Mutating a minibinder against a dienelactone hydrolase domain

The site on this target, a dienelactone hydrolase domain-containing protein from Alphaproteobacteria, posed a mixed chemical problem. A partner had to cover nonpolar side chains on helices and strands while accommodating backbone groups and charged residues that would otherwise interact with water.

Target sequence: MGLIGPLREHPERIRARAQGGLDTLLARPEVDASRIAAIGFCFGGTMALELARAGADLAGSVGFHSGLATKAPEDARNIKGKVLVCLGADDPGIDAAQRAAFEAEMRAAKVDWQMQLYGGVVHSFTNPAADRLGKPDFVRYDARADARSWASMNAFFGEIFGP

Starting sequence of the 92-residue binder: MSYELSEELREKLRRFFEENRDRFEDADYTENIFLRLLEEFGARLAYVDSNGNPVILVTPDKIVSFPPKNKGPPPEDSDGRGILMVPRSDDE

Here is the predicted structure of the unmutated complex.
């Protein structure tokens, strides 16, 4: 949940920025426009989710310890692909109310979605360097959650990209 | 299924992340994520920063780097988080 307050208040700006980046990549002949997933960590996952809400042609989206809230929850109807979010249950920036709102958003739009919730885990559980901040109640590496979330993404990729 | 990365591609990636450390929140971590994704999925990979600028695209044959676009200053509280986009190869 970090220090992105102005962008967080303007989902249209987040979406425009992410779409601009995607469009630049799509202009490259090396990019297969029909087989794209967006994944992200922290705010990067929030950007990936907002890109999906904008209706981008993504096969799937994954957020790791990413803020779920949006100012435009009705836009979940535009989501084309599948969604996976992997979260720490004790992440102070992504609390139970935020998770419940996300569940309601996904359910109302009939998105194919999954949430993995890891007990005793906080923010930044995938980054071994997180412990250097010395704020273990807010930011802390968790090797088991790291491995579990990666395994979940592997299974998710197998699903969205097929046999 | 694991994919072998050529030594040439590994060296190019190492060099790119070293030369462009300032464009990443945690260049070492991001490089590790790239290597794991390439080895485990054999996919084409891209990284887009918190301002929506693409930074790098990796295909089996090459690395494409992108200069940042002039979108104005980055957010004051940007902590360098980014989006990784994983284009799947048609041939896989």
């Amino acid at each position: 949940m970090g220090l992105i307050g102005p962008l967080r208040e303007h989902p249209e700006r987040i979406r425009a920025r992410a779409q601009g980046g995607l469009d630049t990549l799509l202009a490259r002949p090396e990019v297969d426009a029909s087989r794209i997933a967006a994944i992200g960590f922290c705010f990067g996952g929030t950007m990936a989710l907002e890109l999906a809400r904008a209706g981008a042609d993504l096969a799937g989206s994954v957020g790791f310890h990413s803020g779920l809230a949006t100012k435009a929850p009705e836009d979940a109807r535009n989501i084309k692909g599948k969604v996976l979010v992997c979260l720490g249950a004790d992440d102070p920036g992504i609390d139970a109310a935020q998770r419940a709102a996300f569940e309601a958003e996904m359910r109302a739009a009939k998105v194919d979605w999954q949430m993995q919730l890891y007990g005793g885990v906080v923010h930044s559980f995938t980054n071994p360097a997180a412990d250097r901040l010395g704020k273990p109640d807010f930011v802390r590496y968790d090797a088991r959650a790291d491995a579990r979330s990666w395994a979940s993404m592997n299974a998710f990729f197998g699903e969205i990209f097929g046999p | 299924m694991s994919y072998e990365l050529s030594e040439e591609l590994r060296e190019k990636l190492r060099r790119f992340f070293e030369e462009n450390r300032d464009r990443f929140e945690d260049a070492d971590y991001t490089e590790n994520i790239f290597l794991r994704l390439l080895e485990e999925f054999g996919a084409r990979l891209a990284y887009v920063d918190s301002n929506g600028n693409p930074v790098i695209l990796v295909t089996p044959d090459k690395i494409v780097s992108f200069p940042p676009k002039n979108k104005g200053p980055p957010p004051e509280d940007s902590d360098g988080r980014g989006i990784l986009m994983v284009p799947r190869s048609d041939d896989e």

All structures and outcomes came from computed models of the complex, and none was measured. Each mutant was made from the running best binder and compared with it.

In D26E+R36Y, the binder's loop residue D26 had grazed target N127 and A129, and R36 in helix 2 had rested against target W150. Predicted affinity turned out far lower. E26 hydrogen-bonded to target N127 and Y36 still met W150, but binder E40 lost its hydrogen bonds to target W150 and N154, as did binder R44 to the target's E30 backbone. These losses may have outweighed the new bond.

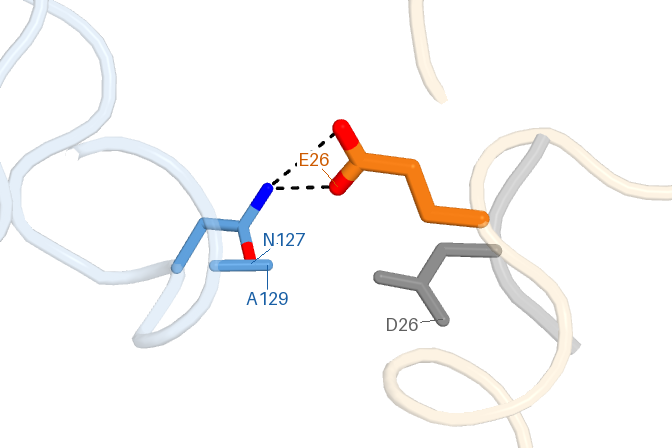
D26E beside target N127 and A129, with the old side chain gray, the new one orange and target residues blue. Each close-up shows one of several predicted models, with close polar atoms joined by dashes; a bond that most other predictions lack is treated as absent in the text.

Y29L+P54L replaced a helix 2 tyrosine that hydrogen-bonded to target T126 and lay along T126 to P128, and a loop proline touching target G21 and T24. The complex was expected to form much less readily. The binder sat differently, with L29 touching only target N127 and L54 making no lasting contact. Leucine's side chain cannot hydrogen-bond, which may have contributed.

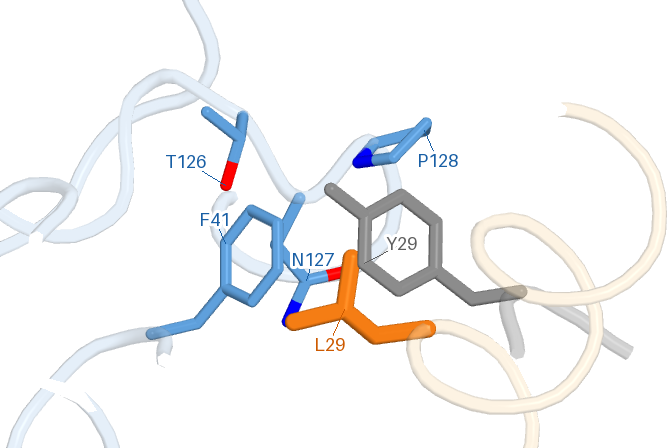
Y29L with target F41, T126, N127 and P128.

Y29H+G82L changed the same tyrosine along with a strand 4 glycine that only brushed target G40, F41 and G44. The pair appeared to improve predicted binding and became the running best. H29 kept a hydrogen bond to the target's T126 backbone and touched its F41, while L82 reached target A18, M47 and A48. Filling nonpolar space while retaining a polar anchor probably helped, although neither mutation was tested alone.

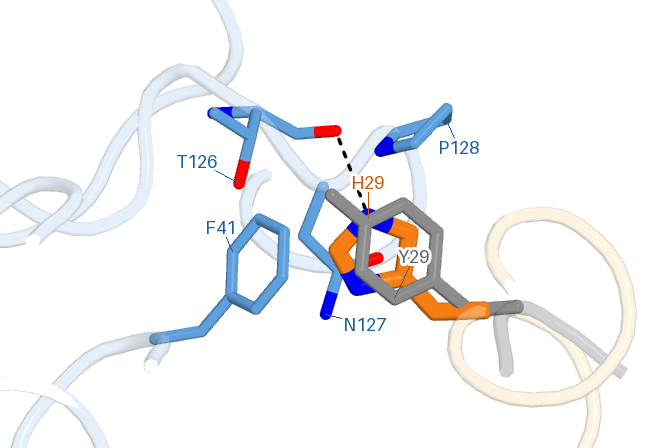
Y29H with target F41, T126, N127 and P128.

R36H+P87A altered the arginine on target W150 and a loop proline against target R35 and F161. This form was predicted to grip the target less tightly. H36 added a hydrogen bond to target N154, and A87 kept the proline's partners and bonded to the target's R35 backbone. However, binder D26 and H29 lost hold of target N127, and binder L37 moved from target W150 to F157, possibly offsetting the gains.

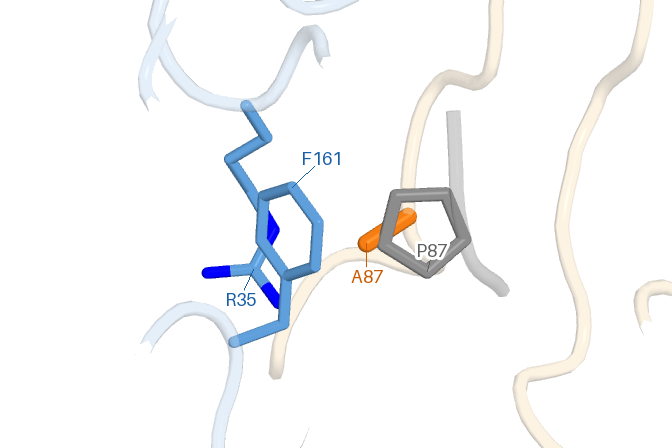
P87A with target R35 and F161.

N51E+D79Y involved two loop residues: N51 had hydrogen-bonded to target R17, and D79 had skimmed target F41 to F43. The resulting binder was modelled as about as tight as the running best, which was retained. E51 traded its bond for contact with target L3, Y79 scarcely reached target I4, and binder D77 engaged both. The exchanges may have balanced out.

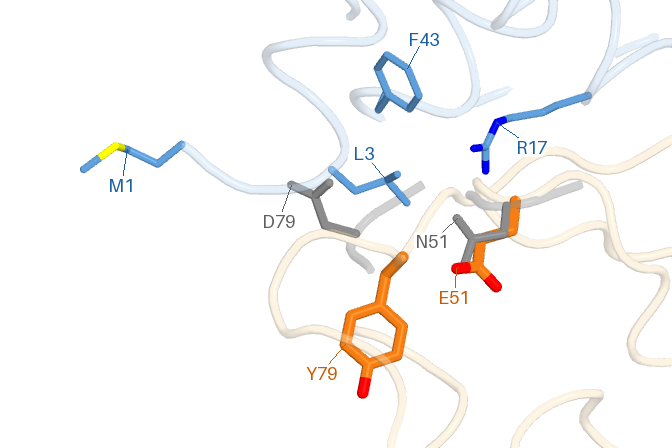
N51E+D79Y with target M1, L3, R17 and F43.

R36M+I83V changed the arginine against target W150 and a strand 4 residue whose backbone paired with target I39. The prediction was a far poorer binder. V83 preserved the pairing, but M36 had no stable partner and the binder shifted, losing hydrogen bonds to target W150, N154 and R17. Loosening of helix 2 was a plausible cause.

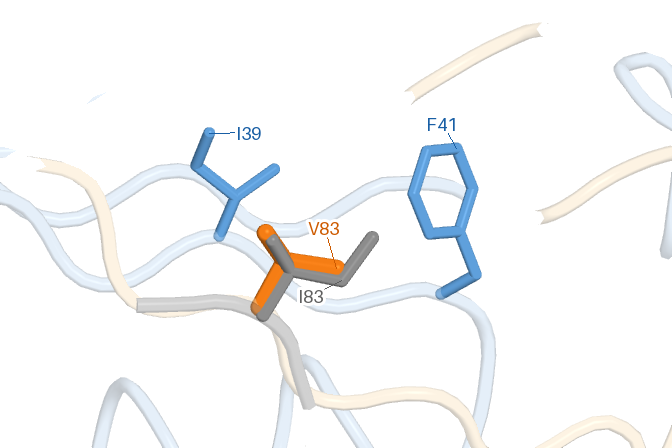
I83V with target I39 and F41.

Before R36E+L57T, binder R36 lay against target W150, and L57 in strand 2 against target R28. Computed affinity came out much lower. E36 still touched the tryptophan, but T57 hardly reached the arginine, and binder D26 and H29 lost their links to target N127 and F41, respectively. Charge reversal, the shorter side chain at 57, or both could have been responsible.

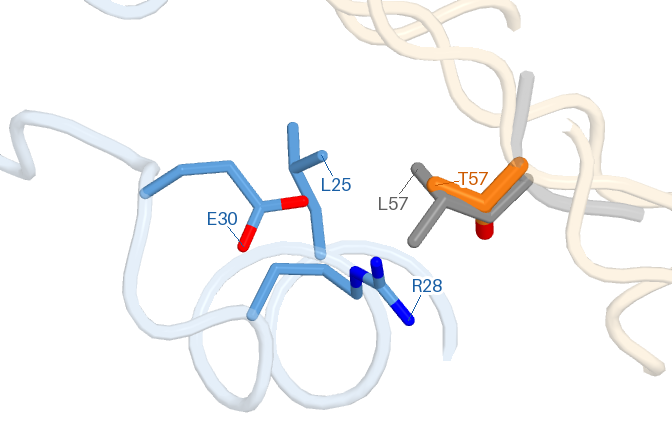
L57T with target L25, R28 and E30.

R36L+F41L put leucines in helix 2, where binder R36 had met target W150 and binder F41 had met target N154 and F157. The complex was predicted to form far less readily. The binder could not be placed reliably, so no contacts were available to explain the result.

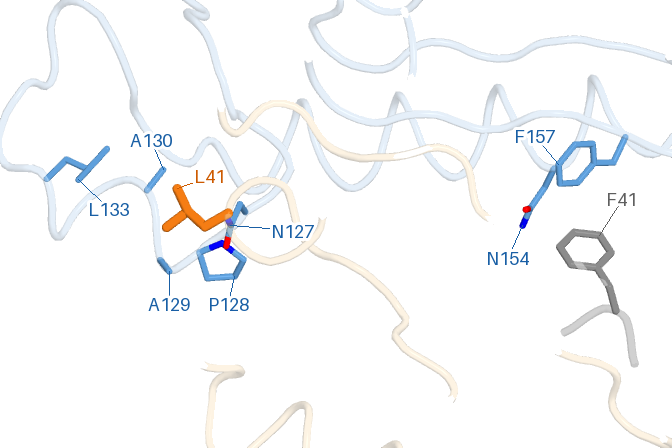
Binder F41L, overlaid on the running best's pose, with target residues including N154 and F157.

In S50F+E76D, loop residue S50 had touched target F43 and bonded through its backbone to target R17, while E76 had grazed target L3. The pair appeared to have little effect on modelled binding and was not kept. F50 retained those interactions and added target L3, I4 and L7, while D76 remained peripheral and binder H29 lost target F41. Covering the target's possibly mobile N-terminal segment may have been worth little.

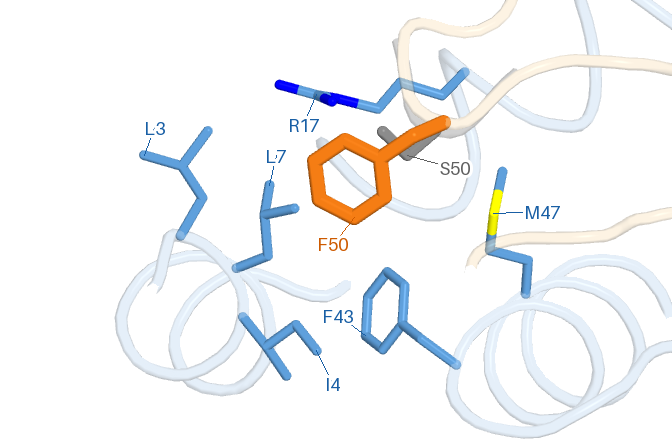
S50F with target L3, I4, L7, R17, F43 and M47.

F41M+R81H replaced the binder's ring against target N154 and F157, and a loop arginine that touched target F41 and paired with its backbone. This form was computed to grip about as tightly and was set aside. M41 still contacted target F157, and H81 kept the arginine's interactions. Methionine probably supplied enough nonpolar surface, and backbone pairing need not depend on the side chain.

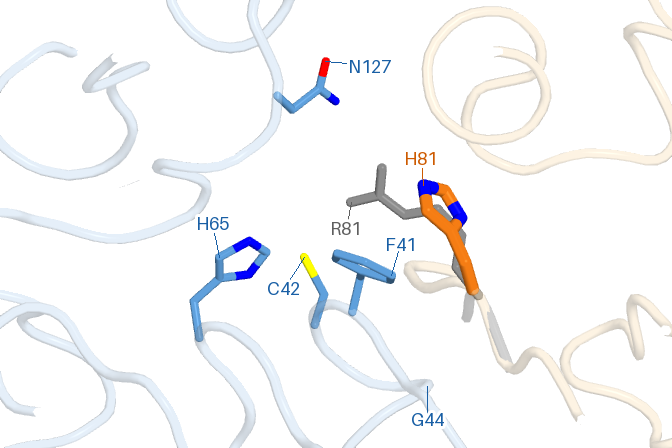
R81H with target F41, C42, G44, H65 and N127.

R36A+L37F altered helix 2 neighbours that both touched target W150, with L37 also meeting target I39. The result was a looser predicted binder than the running best. A36 still reached the tryptophan, and F37 added target M153 and F157, although binder V86 lost target I36. The contacts did not clearly explain the decline.

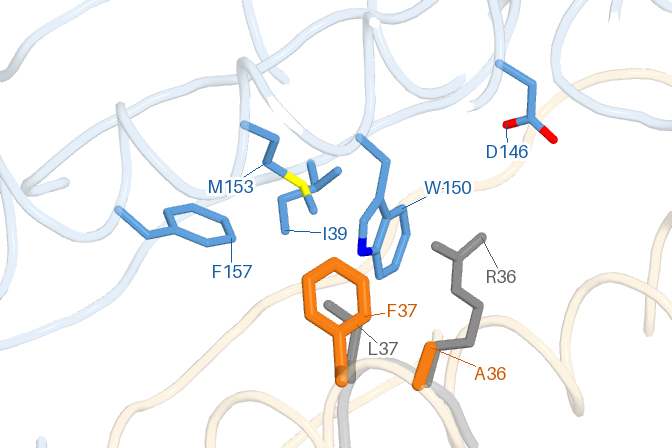
R36A+L37F with target I39, D146, W150, M153 and F157.

V64E+L84F changed a strand 3 valine just within reach of target R28 and a strand 4 leucine among target G21, L22, L25 and A38. The models indicated a better binder, and it became the running best. E64 formed a salt bridge with target R28, while F84 kept the leucine's partners and extended to target I36, L51 and L58. Binder D79 also gained a backbone bond with target F43. Fuller occupation of a nonpolar pocket, charge pairing, or both probably accounted for the gain.

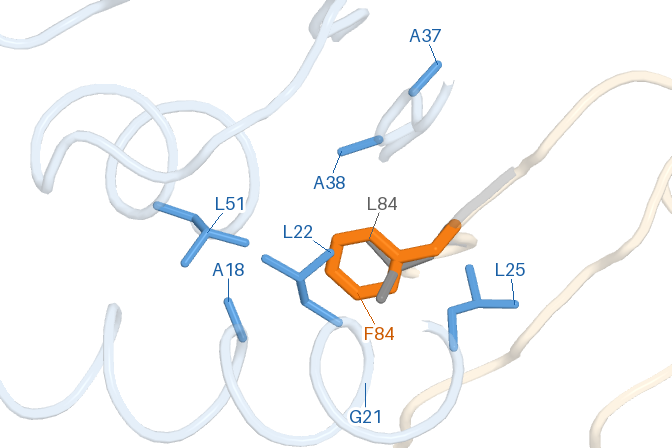
L84F with target A18, G21, L22, L25, A37, A38 and L51.

L57Y+E64V altered two partners of target R28, the leucine resting against it and the glutamate paired with its charge. Predicted affinity turned out essentially unchanged, and the running best stood. Both new residues touched that arginine, Y57 also met target L25 and hydrogen-bonded to target E30, and binder K62 formed a salt bridge with that same glutamate. The lost salt bridge was therefore probably either minor or compensated.

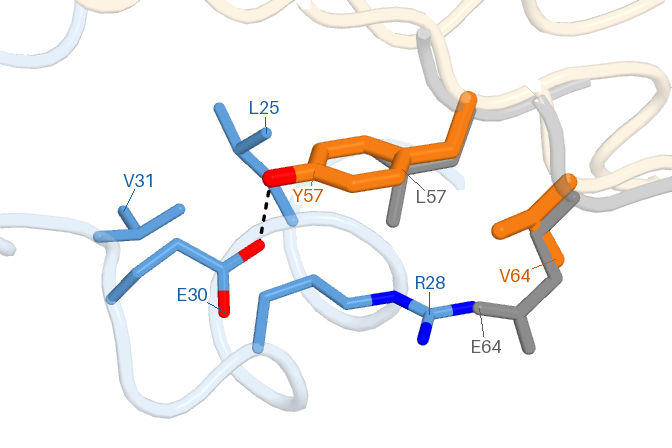
L57Y+E64V with target L25, R28, E30 and V31.

L37Y+F84Y replaced the leucine against target I39 and W150 and the phenylalanine in the pocket around target L22 and L51. The complex was expected to form less readily. Y84 bonded to the target's A18 backbone but lost L58, Y37 exchanged target I39 for M153 and F157, and binder E40 lost its bond to target N154. Burying a hydroxyl may have been costly, or a ring at 37 may have crowded helix 2, consistent with the mutant containing L37F.

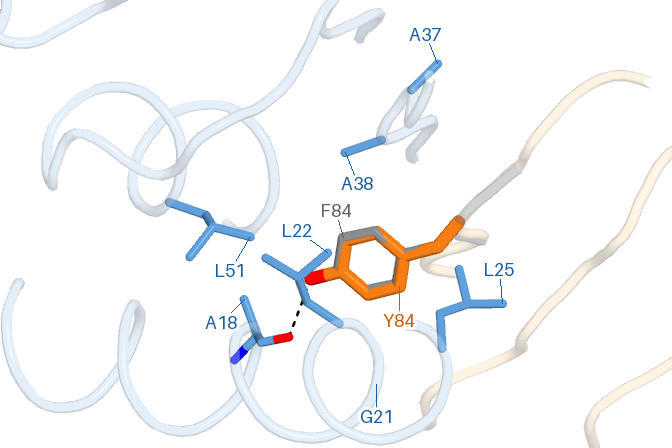
F84Y with target A18, G21, L22, L25, A37, A38 and L51.

In I33T+R81H, I33 of helix 2 had leaned on target F41 and W150, and R81 had paired with the target's F41 backbone. The mutations appeared to leave predicted binding about the same and were not carried forward. Both new residues kept those contacts, suggesting that threonine, branched like isoleucine, fitted the same space.

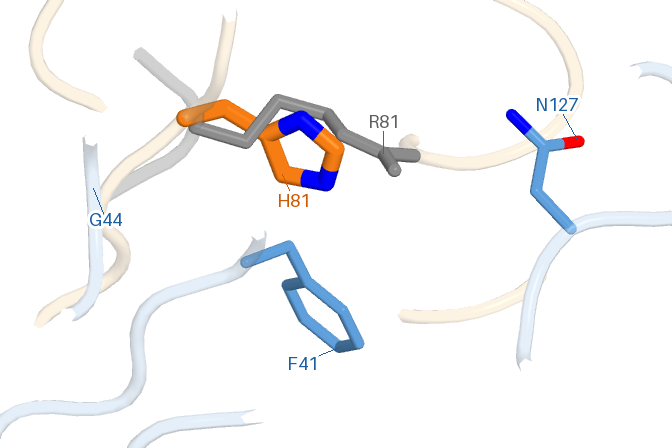
R81H with target F41, G44 and N127.

P74Y+R81Q changed a loop proline without a consistent target partner and the arginine paired with target F41. This form was predicted to grip about as tightly, leaving the running best in place. Y74 likewise found no partner and Q81 kept the pairing, again suggesting that position 81 worked mainly through its backbone.

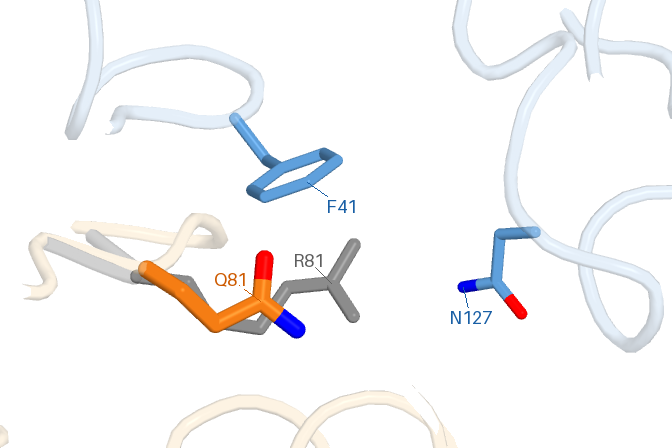
R81Q with target F41 and N127.

The best design overall carried Y29H+V64E+G82L+L84F. Its interface was modelled confidently, and its predicted binding was far better than that of the start.

Final sequence: MSYELSEELREKLRRFFEENRDRFEDADHTENIFLRLLEEFGARLAYVDSNGNPVILVTPDKIESFPPKNKGPPPEDSDGRLIFMVPRSDDE

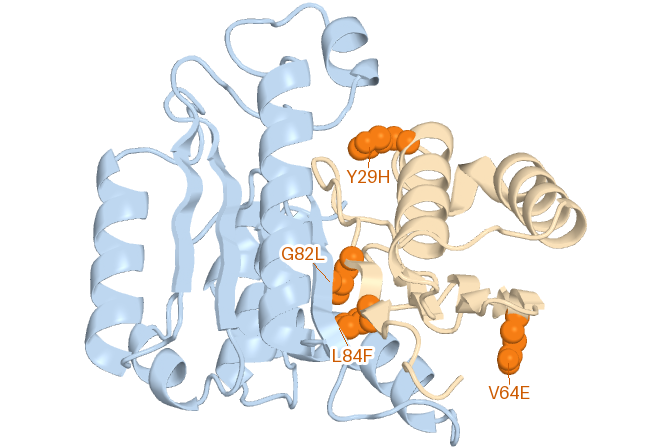
The final complex, with the target pale blue, the binder pale orange and the mutated side chains as orange spheres.

The predictions favored a binder whose backbone at positions 79, 81, 83 and 85 paired with the target between A37 and G44. Alongside this pairing, they favored leucine at binder 82 against target A18, M47 and A48, and phenylalanine at 84 in the pocket lined by target L22, L25, I36, L51 and L58. These arrived together with histidine at 29, bonding to target T126, and a replaceable glutamate at 64, facing target R28, so individual contributions remained unresolved.

On binder helix 2, the models favored R36 and L37 against target W150, E40 bonding to target W150 and N154, and phenylalanine or methionine at 41 against target F157. Binder loop positions 50, 51, 74, 76, 79 and 81 tolerated the changes tried. The mutations to avoid, each seen only alongside another, were replacements of R36, aromatic rings at 37, tyrosine at 84, and leucines at 29 and 54. Extra contacts alone did not reliably improve predicted binding.